User: The target is a DUF1318 domain-containing protein: MKSRFALATAVCLTSLLWCATAWAMTLQQAKTARLVGEQANGYLGVVIPSPETQQLVLTVNAERKHYYQIIAERNKISLDKIATLAAQKAIEAAEPGHMIQTPQGKWLKK

The starting minibinder is: SEEDEEIEEEIARYVASKWYDLQEEIEREGERVLRESDDPEEGRREAAEIAQRKAAEFHDRWPGVVEEERRRRRRR

The predicted pose of the binder on its target:
């Protein structure tokens, strides 16, 4: 059958999924506003809950997990290990004023 | 061997670091496009296209970059 038409339809549906919703903030905007922050486990965490921050965190973490799985499989290392290694970079790279989480689960302003 | 395991962990750390750098670049470029766009829906579409292009380029280059880095570490 015509797979190119199915692909074009999938692209159009993806564009519609990006249409105007209450979810309008970027990751950088959320970090700057201290609504989200980097956890020690390699995933973004919600600092101030809202429909927008919860959706943003779910989306970002799903993408992160997908890439961690690829890296873990290719290097034969556990997913948790890759995520922890990425967390070290993310926390080190966090800008002053952004939220980071301690291993004990406490939120700190960098 | 124990040396091989250490090298593979270093490679994984390298790849994780490069992946993080790519995510920051994608977010920076996407935020710029959204800020400069008069139409938010067009801006989001363009940001998605930039993200897809950069991710595809990373995927295409990644095996070669990783193998070169692995070879370098095994030499010394």

Advisor: Every structure and binding effect here is a computer prediction, not a measurement.

User: Binder Val15, in helix 1, rests against target Ile71. Would the binder bind better or worse after swapping valine 15 to leucine?

Advisor: Better, by prediction. Leu15 keeps that contact, and its longer nonpolar chain probably fits Ile71 more snugly. This candidate becomes the template, the design that later swaps build on and are compared with.

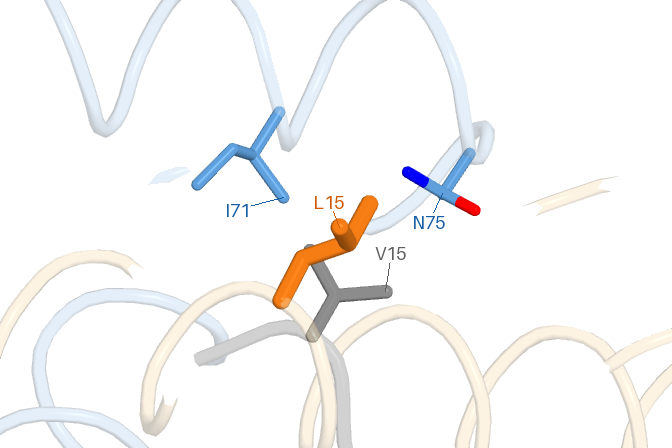
Valine 15 to leucine near target Ile71 and Asn75, with the old side chain gray, the new one orange and target residues blue. Throughout, dashed lines are the polar contacts of just the one model drawn; the description keeps to bonds found in a majority of the models.

User: In helix 2, Ala48 touches target Ser15. Does the alanine 48 to aspartate variant hold on as well as before?

Advisor: No, it is predicted to hold on less well, so the template stays. No reliable bound arrangement emerges; possibly this close contact cannot accommodate a charge.

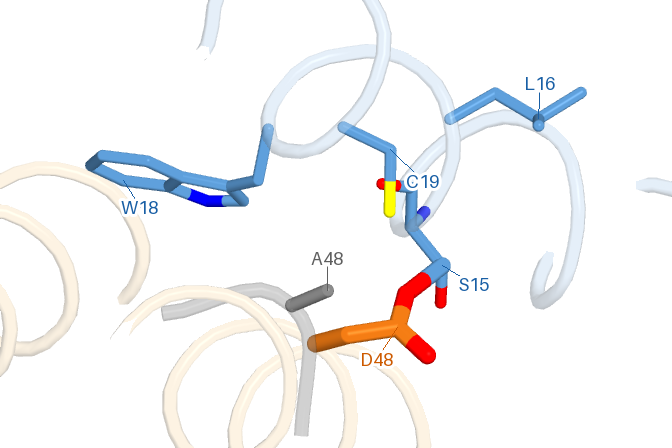
Alanine 48 to aspartate near target Ser15, Trp18 and Cys19.

User: Ala16, in helix 1, sits against target Leu85 and Ala86. True or false: alanine 16 to tyrosine would outperform the template.

Advisor: False, it is expected to underperform by far. Its placement is uncertain, but an aromatic ring probably cannot fit where a methyl group sits.

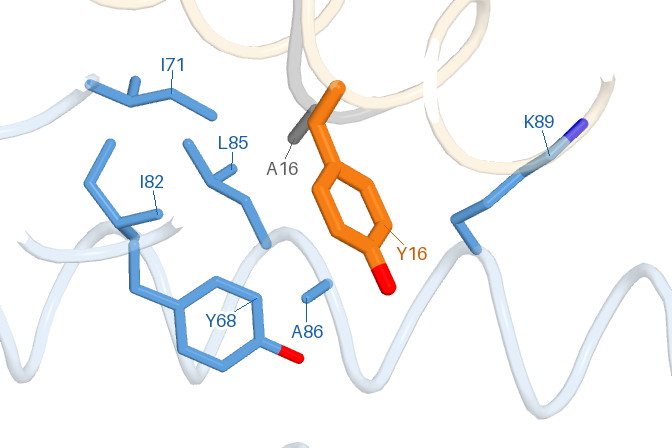
Alanine 16 to tyrosine near target Ile82, Leu85 and Ala86.

User: Nearby Arg13 lies along target Leu85 and hydrogen-bonds to Gln88. Is arginine 13 to histidine bad news for binding?

Advisor: Yes, predicted binding suffers. His13 still meets Leu85 but loses the hydrogen bond, likely because it lacks arginine's reach.

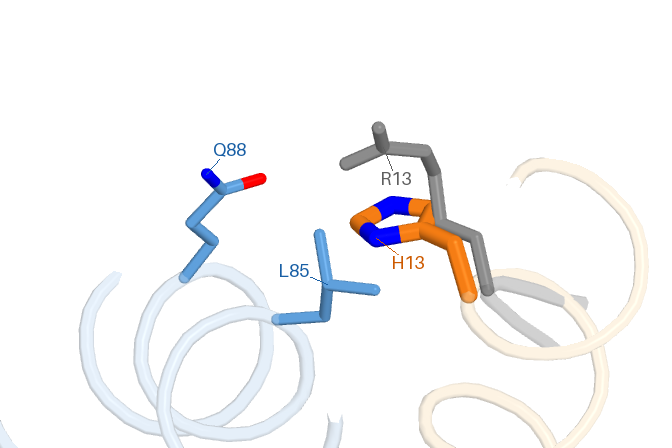
Arginine 13 to histidine near target Leu85 and Gln88.

User: Gln52, in helix 2, contacts target Val11. Imagine changing only glutamine 52 to leucine. How would affinity compare?

Advisor: Predicted affinity is far lower than the template's. Leucine seems a natural partner for valine, but without a dependable model of this complex, the cause stays unclear.

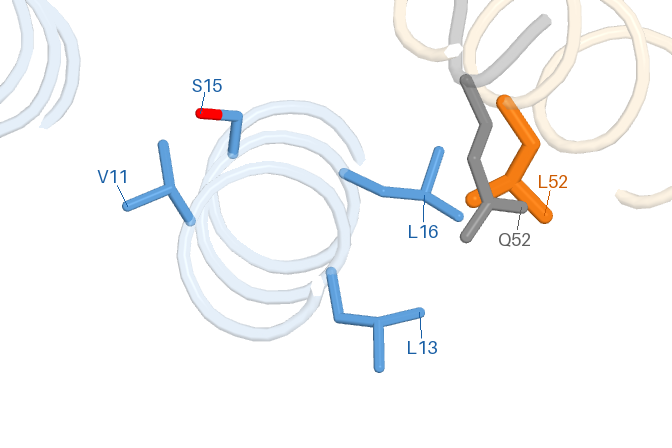
Glutamine 52 to leucine near target Val11, Leu13 and Ser15.

User: Ile26, in helix 1, leans on target Thr14. Does isoleucine 26 to alanine make a weaker or stronger partner?

Advisor: Stronger, the prediction suggests, and it becomes the template. Ala26 only grazes target Trp18, but binder Glu24 gains a salt bridge to target Lys31, and binder Arg44 reaches target Cys19. Removing bulk may let the helices settle differently.

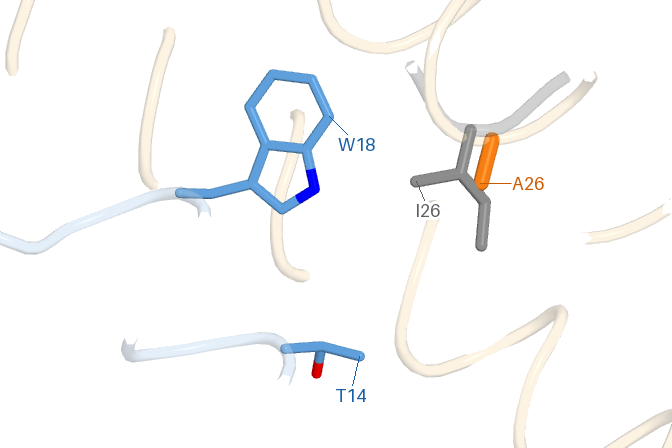
Isoleucine 26 to alanine near target Thr14 and Trp18.

User: In helix 1, Tyr20 touches target Lys89 and Ala90. In helix 2, Glu41 has no lasting contact, while His59 touches target Ser3 and Leu7 and hydrogen-bonds to Ser3's backbone. Is binding better or worse with tyrosine 20 to valine, glutamate 41 to alanine and histidine 59 to leucine together?

Advisor: Far better, as modelled, and all three enter the template. Val20 keeps tyrosine's partners and adds target Ala86; Ala41 remains unengaged. Leu59 nestles against target Tyr67, Ile70 and Ile71, with a backbone hydrogen bond to Arg74. Covering that nonpolar patch plausibly helps, though this candidate alone cannot apportion credit.

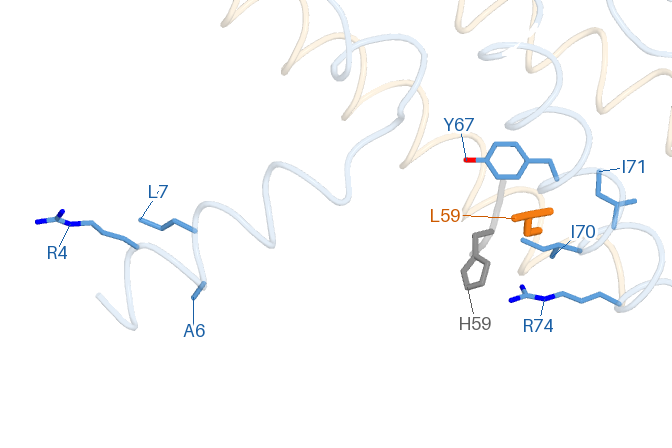
Histidine 59 to leucine near target Leu7, Tyr67, Ile70, Ile71 and Arg74.

User: Arg45, in helix 2, has no consistent target contact. Does the arginine 45 to valine variant hold on as well?

Advisor: No, its computed grip is far weaker. Val45 brushes target Cys19, while binder Leu59 loses target Ile71, and binder Asp60 loses its salt bridge to target Arg74. Valine suits helices poorly, which might disturb those distant contacts.

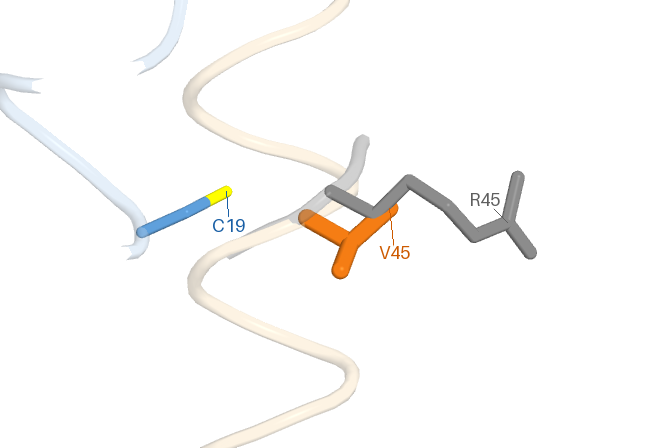
Arginine 45 to valine near target Cys19.

User: Binder Leu59 covers target Tyr67, Ile70 and Ile71. True or false: reverting leucine 59 to histidine would outperform the template.

Advisor: False, it is predicted to fall far short. His59 touches target Leu7 and Ile70 and hydrogen-bonds to Arg74, but leaves Tyr67 and Ile71. This isolates Leu59 as important, probably because polar histidine suits that patch poorly.

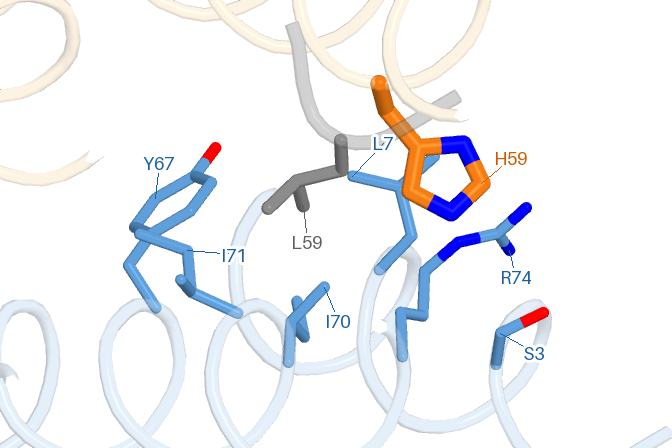
Leucine 59 to histidine near target Leu7, Tyr67, Ile70, Ile71 and Arg74.

User: In this template, Glu24 of helix 1 only skims target Ala93. Is glutamate 24 to aspartate bad news?

Advisor: Yes, modelled binding suffers greatly. Asp24 also skims Ala93, so local contacts don't explain it. Aspartate's lower helix preference may shift the binder, whose Leu59 and Asp60 lose target Ile71 and Arg74, respectively.

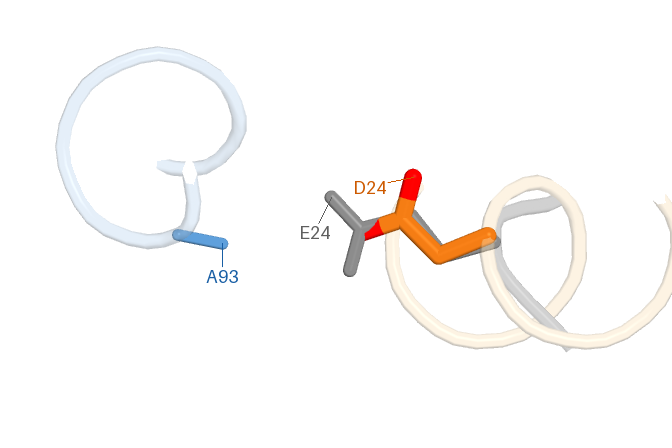
Glutamate 24 to aspartate near target Ala93.

User: Leu34, in helix 1, meets target Trp18. Imagine only leucine 34 to valine differs. How would affinity compare?

Advisor: Expected affinity is roughly unchanged, and the template keeps leucine. The shorter valine has no stable contact, suggesting this touch on Trp18 contributes little.

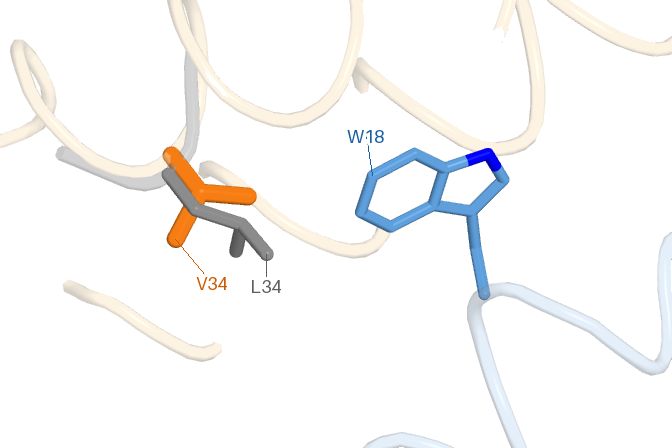
Leucine 34 to valine near target Trp18.

User: Ala12, in helix 1, abuts target Ile77. Does alanine 12 to arginine make a weaker or stronger partner?

Advisor: Much weaker, by prediction. Arg12 touches target Ile77 and Lys81, while binder Ala16 and Val20 lose target Ala86 and Ala90, respectively. Bulk and positive charge beside a lysine may push the helix away.

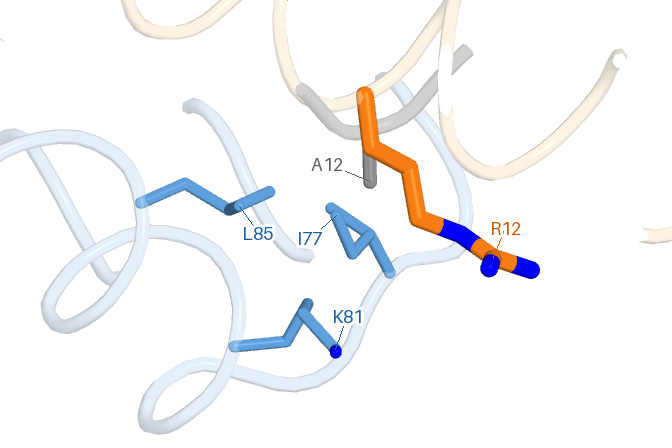
Alanine 12 to arginine near target Ile77, Lys81 and Leu85.

User: Trp62, in helix 2, hardly reaches target Asn75. Is binding better or worse after tryptophan 62 to serine?

Advisor: Far worse, as computed. Ser62 gains a hydrogen bond to Asn75, but binder Leu15 loses target Ile82. The large ring may brace nearby side chains, though the contacts leave this unsettled.

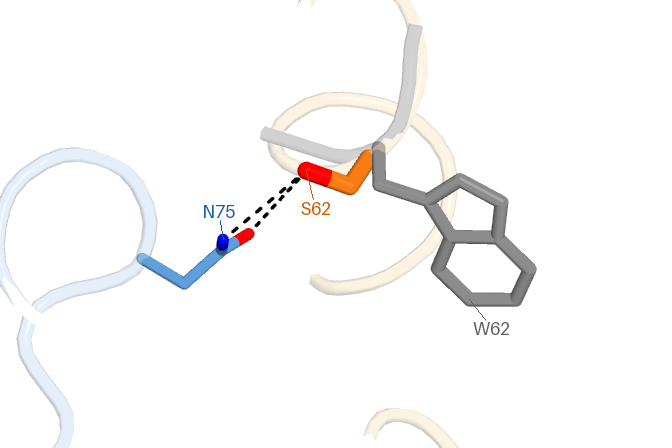
Tryptophan 62 to serine near target Asn75.

User: Binder Ala16 still rests on target Leu85 and Ala86. Does the alanine 16 to isoleucine variant hold on as well?

Advisor: No, it is expected to hold on far less well. Ile16 reaches target Tyr68, Ile71, Ile82 and Ala86, but binder Ala12 loses target Ile77, and binder Arg13 loses its bond to target Gln88. As with tyrosine, extra bulk probably displaces the helix.

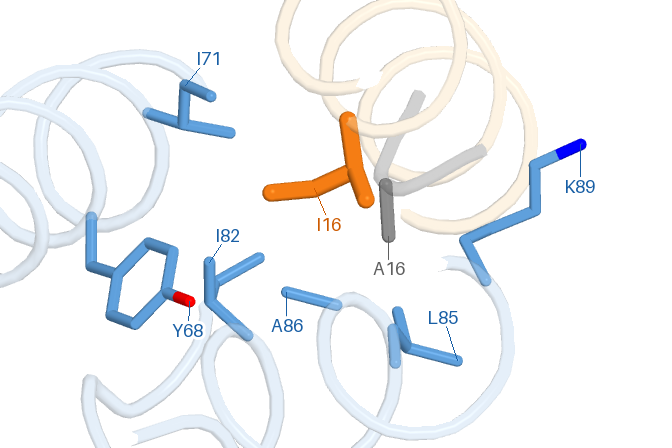
Alanine 16 to isoleucine near target Tyr68, Ile71, Ile82 and Ala86.

User: Glu31, in helix 1, lies against target Thr26 and Gln28, hydrogen-bonding to Thr26. True or false: glutamate 31 to leucine would outperform the template.

Advisor: False, the prediction is about a tie, so glutamate stays. Leu31 touches both residues without the hydrogen bond, suggesting that packing suffices here.

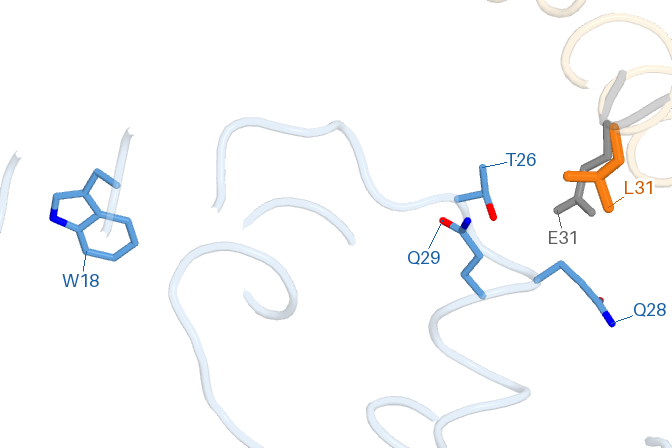
Glutamate 31 to leucine near target Thr26 and Gln28.

User: Asp21, in helix 1, forms a salt bridge with target Lys89. Is aspartate 21 to tyrosine bad news?

Advisor: Yes, predicted binding drops sharply. Tyr21 finds no lasting partner, and binder Ser17 also loses its hydrogen bond to Lys89. The negative charge probably holds that lysine in place.

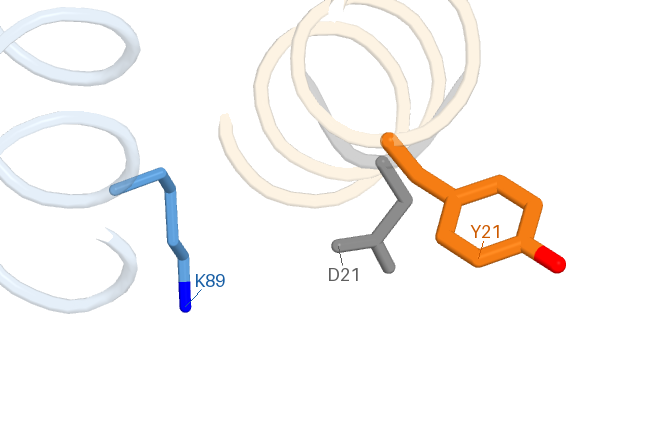
Aspartate 21 to tyrosine near target Lys89.

User: Ala55, in helix 2, touches target Tyr67. Imagine swapping only alanine 55 to tryptophan. How would affinity compare?

Advisor: Computed affinity is far lower. Trp55 still meets Tyr67, but binder Ala48 and Leu59 lose target Trp18 and Ile71, respectively. The ring likely wedges the surfaces apart.

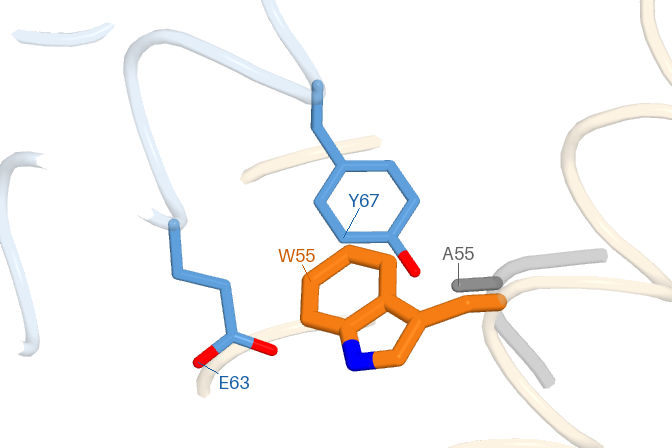
Alanine 55 to tryptophan near target Glu63 and Tyr67.

User: Which design is best overall?

Advisor: The template carrying Leu15, Val20, Ala26, Ala41 and Leu59, which has a confidently modelled interface and far better predicted binding than the start: SEEDEEIEEEIARYLASKWVDLQEEAEREGERVLRESDDPAEGRREAAEIAQRKAAEFLDRWPGVVEEERRRRRRR

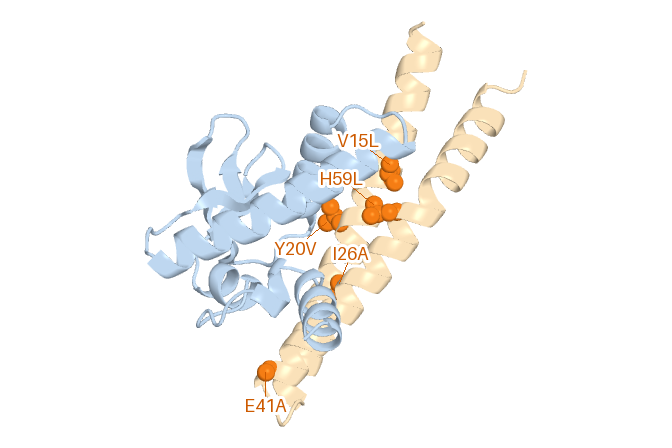
The whole final complex, with the target pale blue, the binder pale orange and side chains that differ from the start as orange spheres.

User: What does this target want from a binder?

Advisor: The predictions favor medium-sized nonpolar side chains at the center: binder Leu15 against target Ile71 and Ile82, and binder Leu59 against target Tyr67, Ile70 and Ile71. Binder Val20 fits beside target Ala86 and Ala90, though it is never tested alone. Small alanines are preferred at binder positions 12, 16, 26, 48 and 55.

Around that center, they favor polar partners: binder Asp21 and Ser17 for target Lys89, and binder Arg13 for target Gln88. They also favor keeping the binder's Glu24, Arg45, Gln52 and Trp62, for less certain reasons, while positions 31 and 34 tolerate the swaps tried. They argue against adding bulk or charge at the tight alanine sites, removing the charge facing Lys89, and introducing poor helix formers even where direct contact is minimal.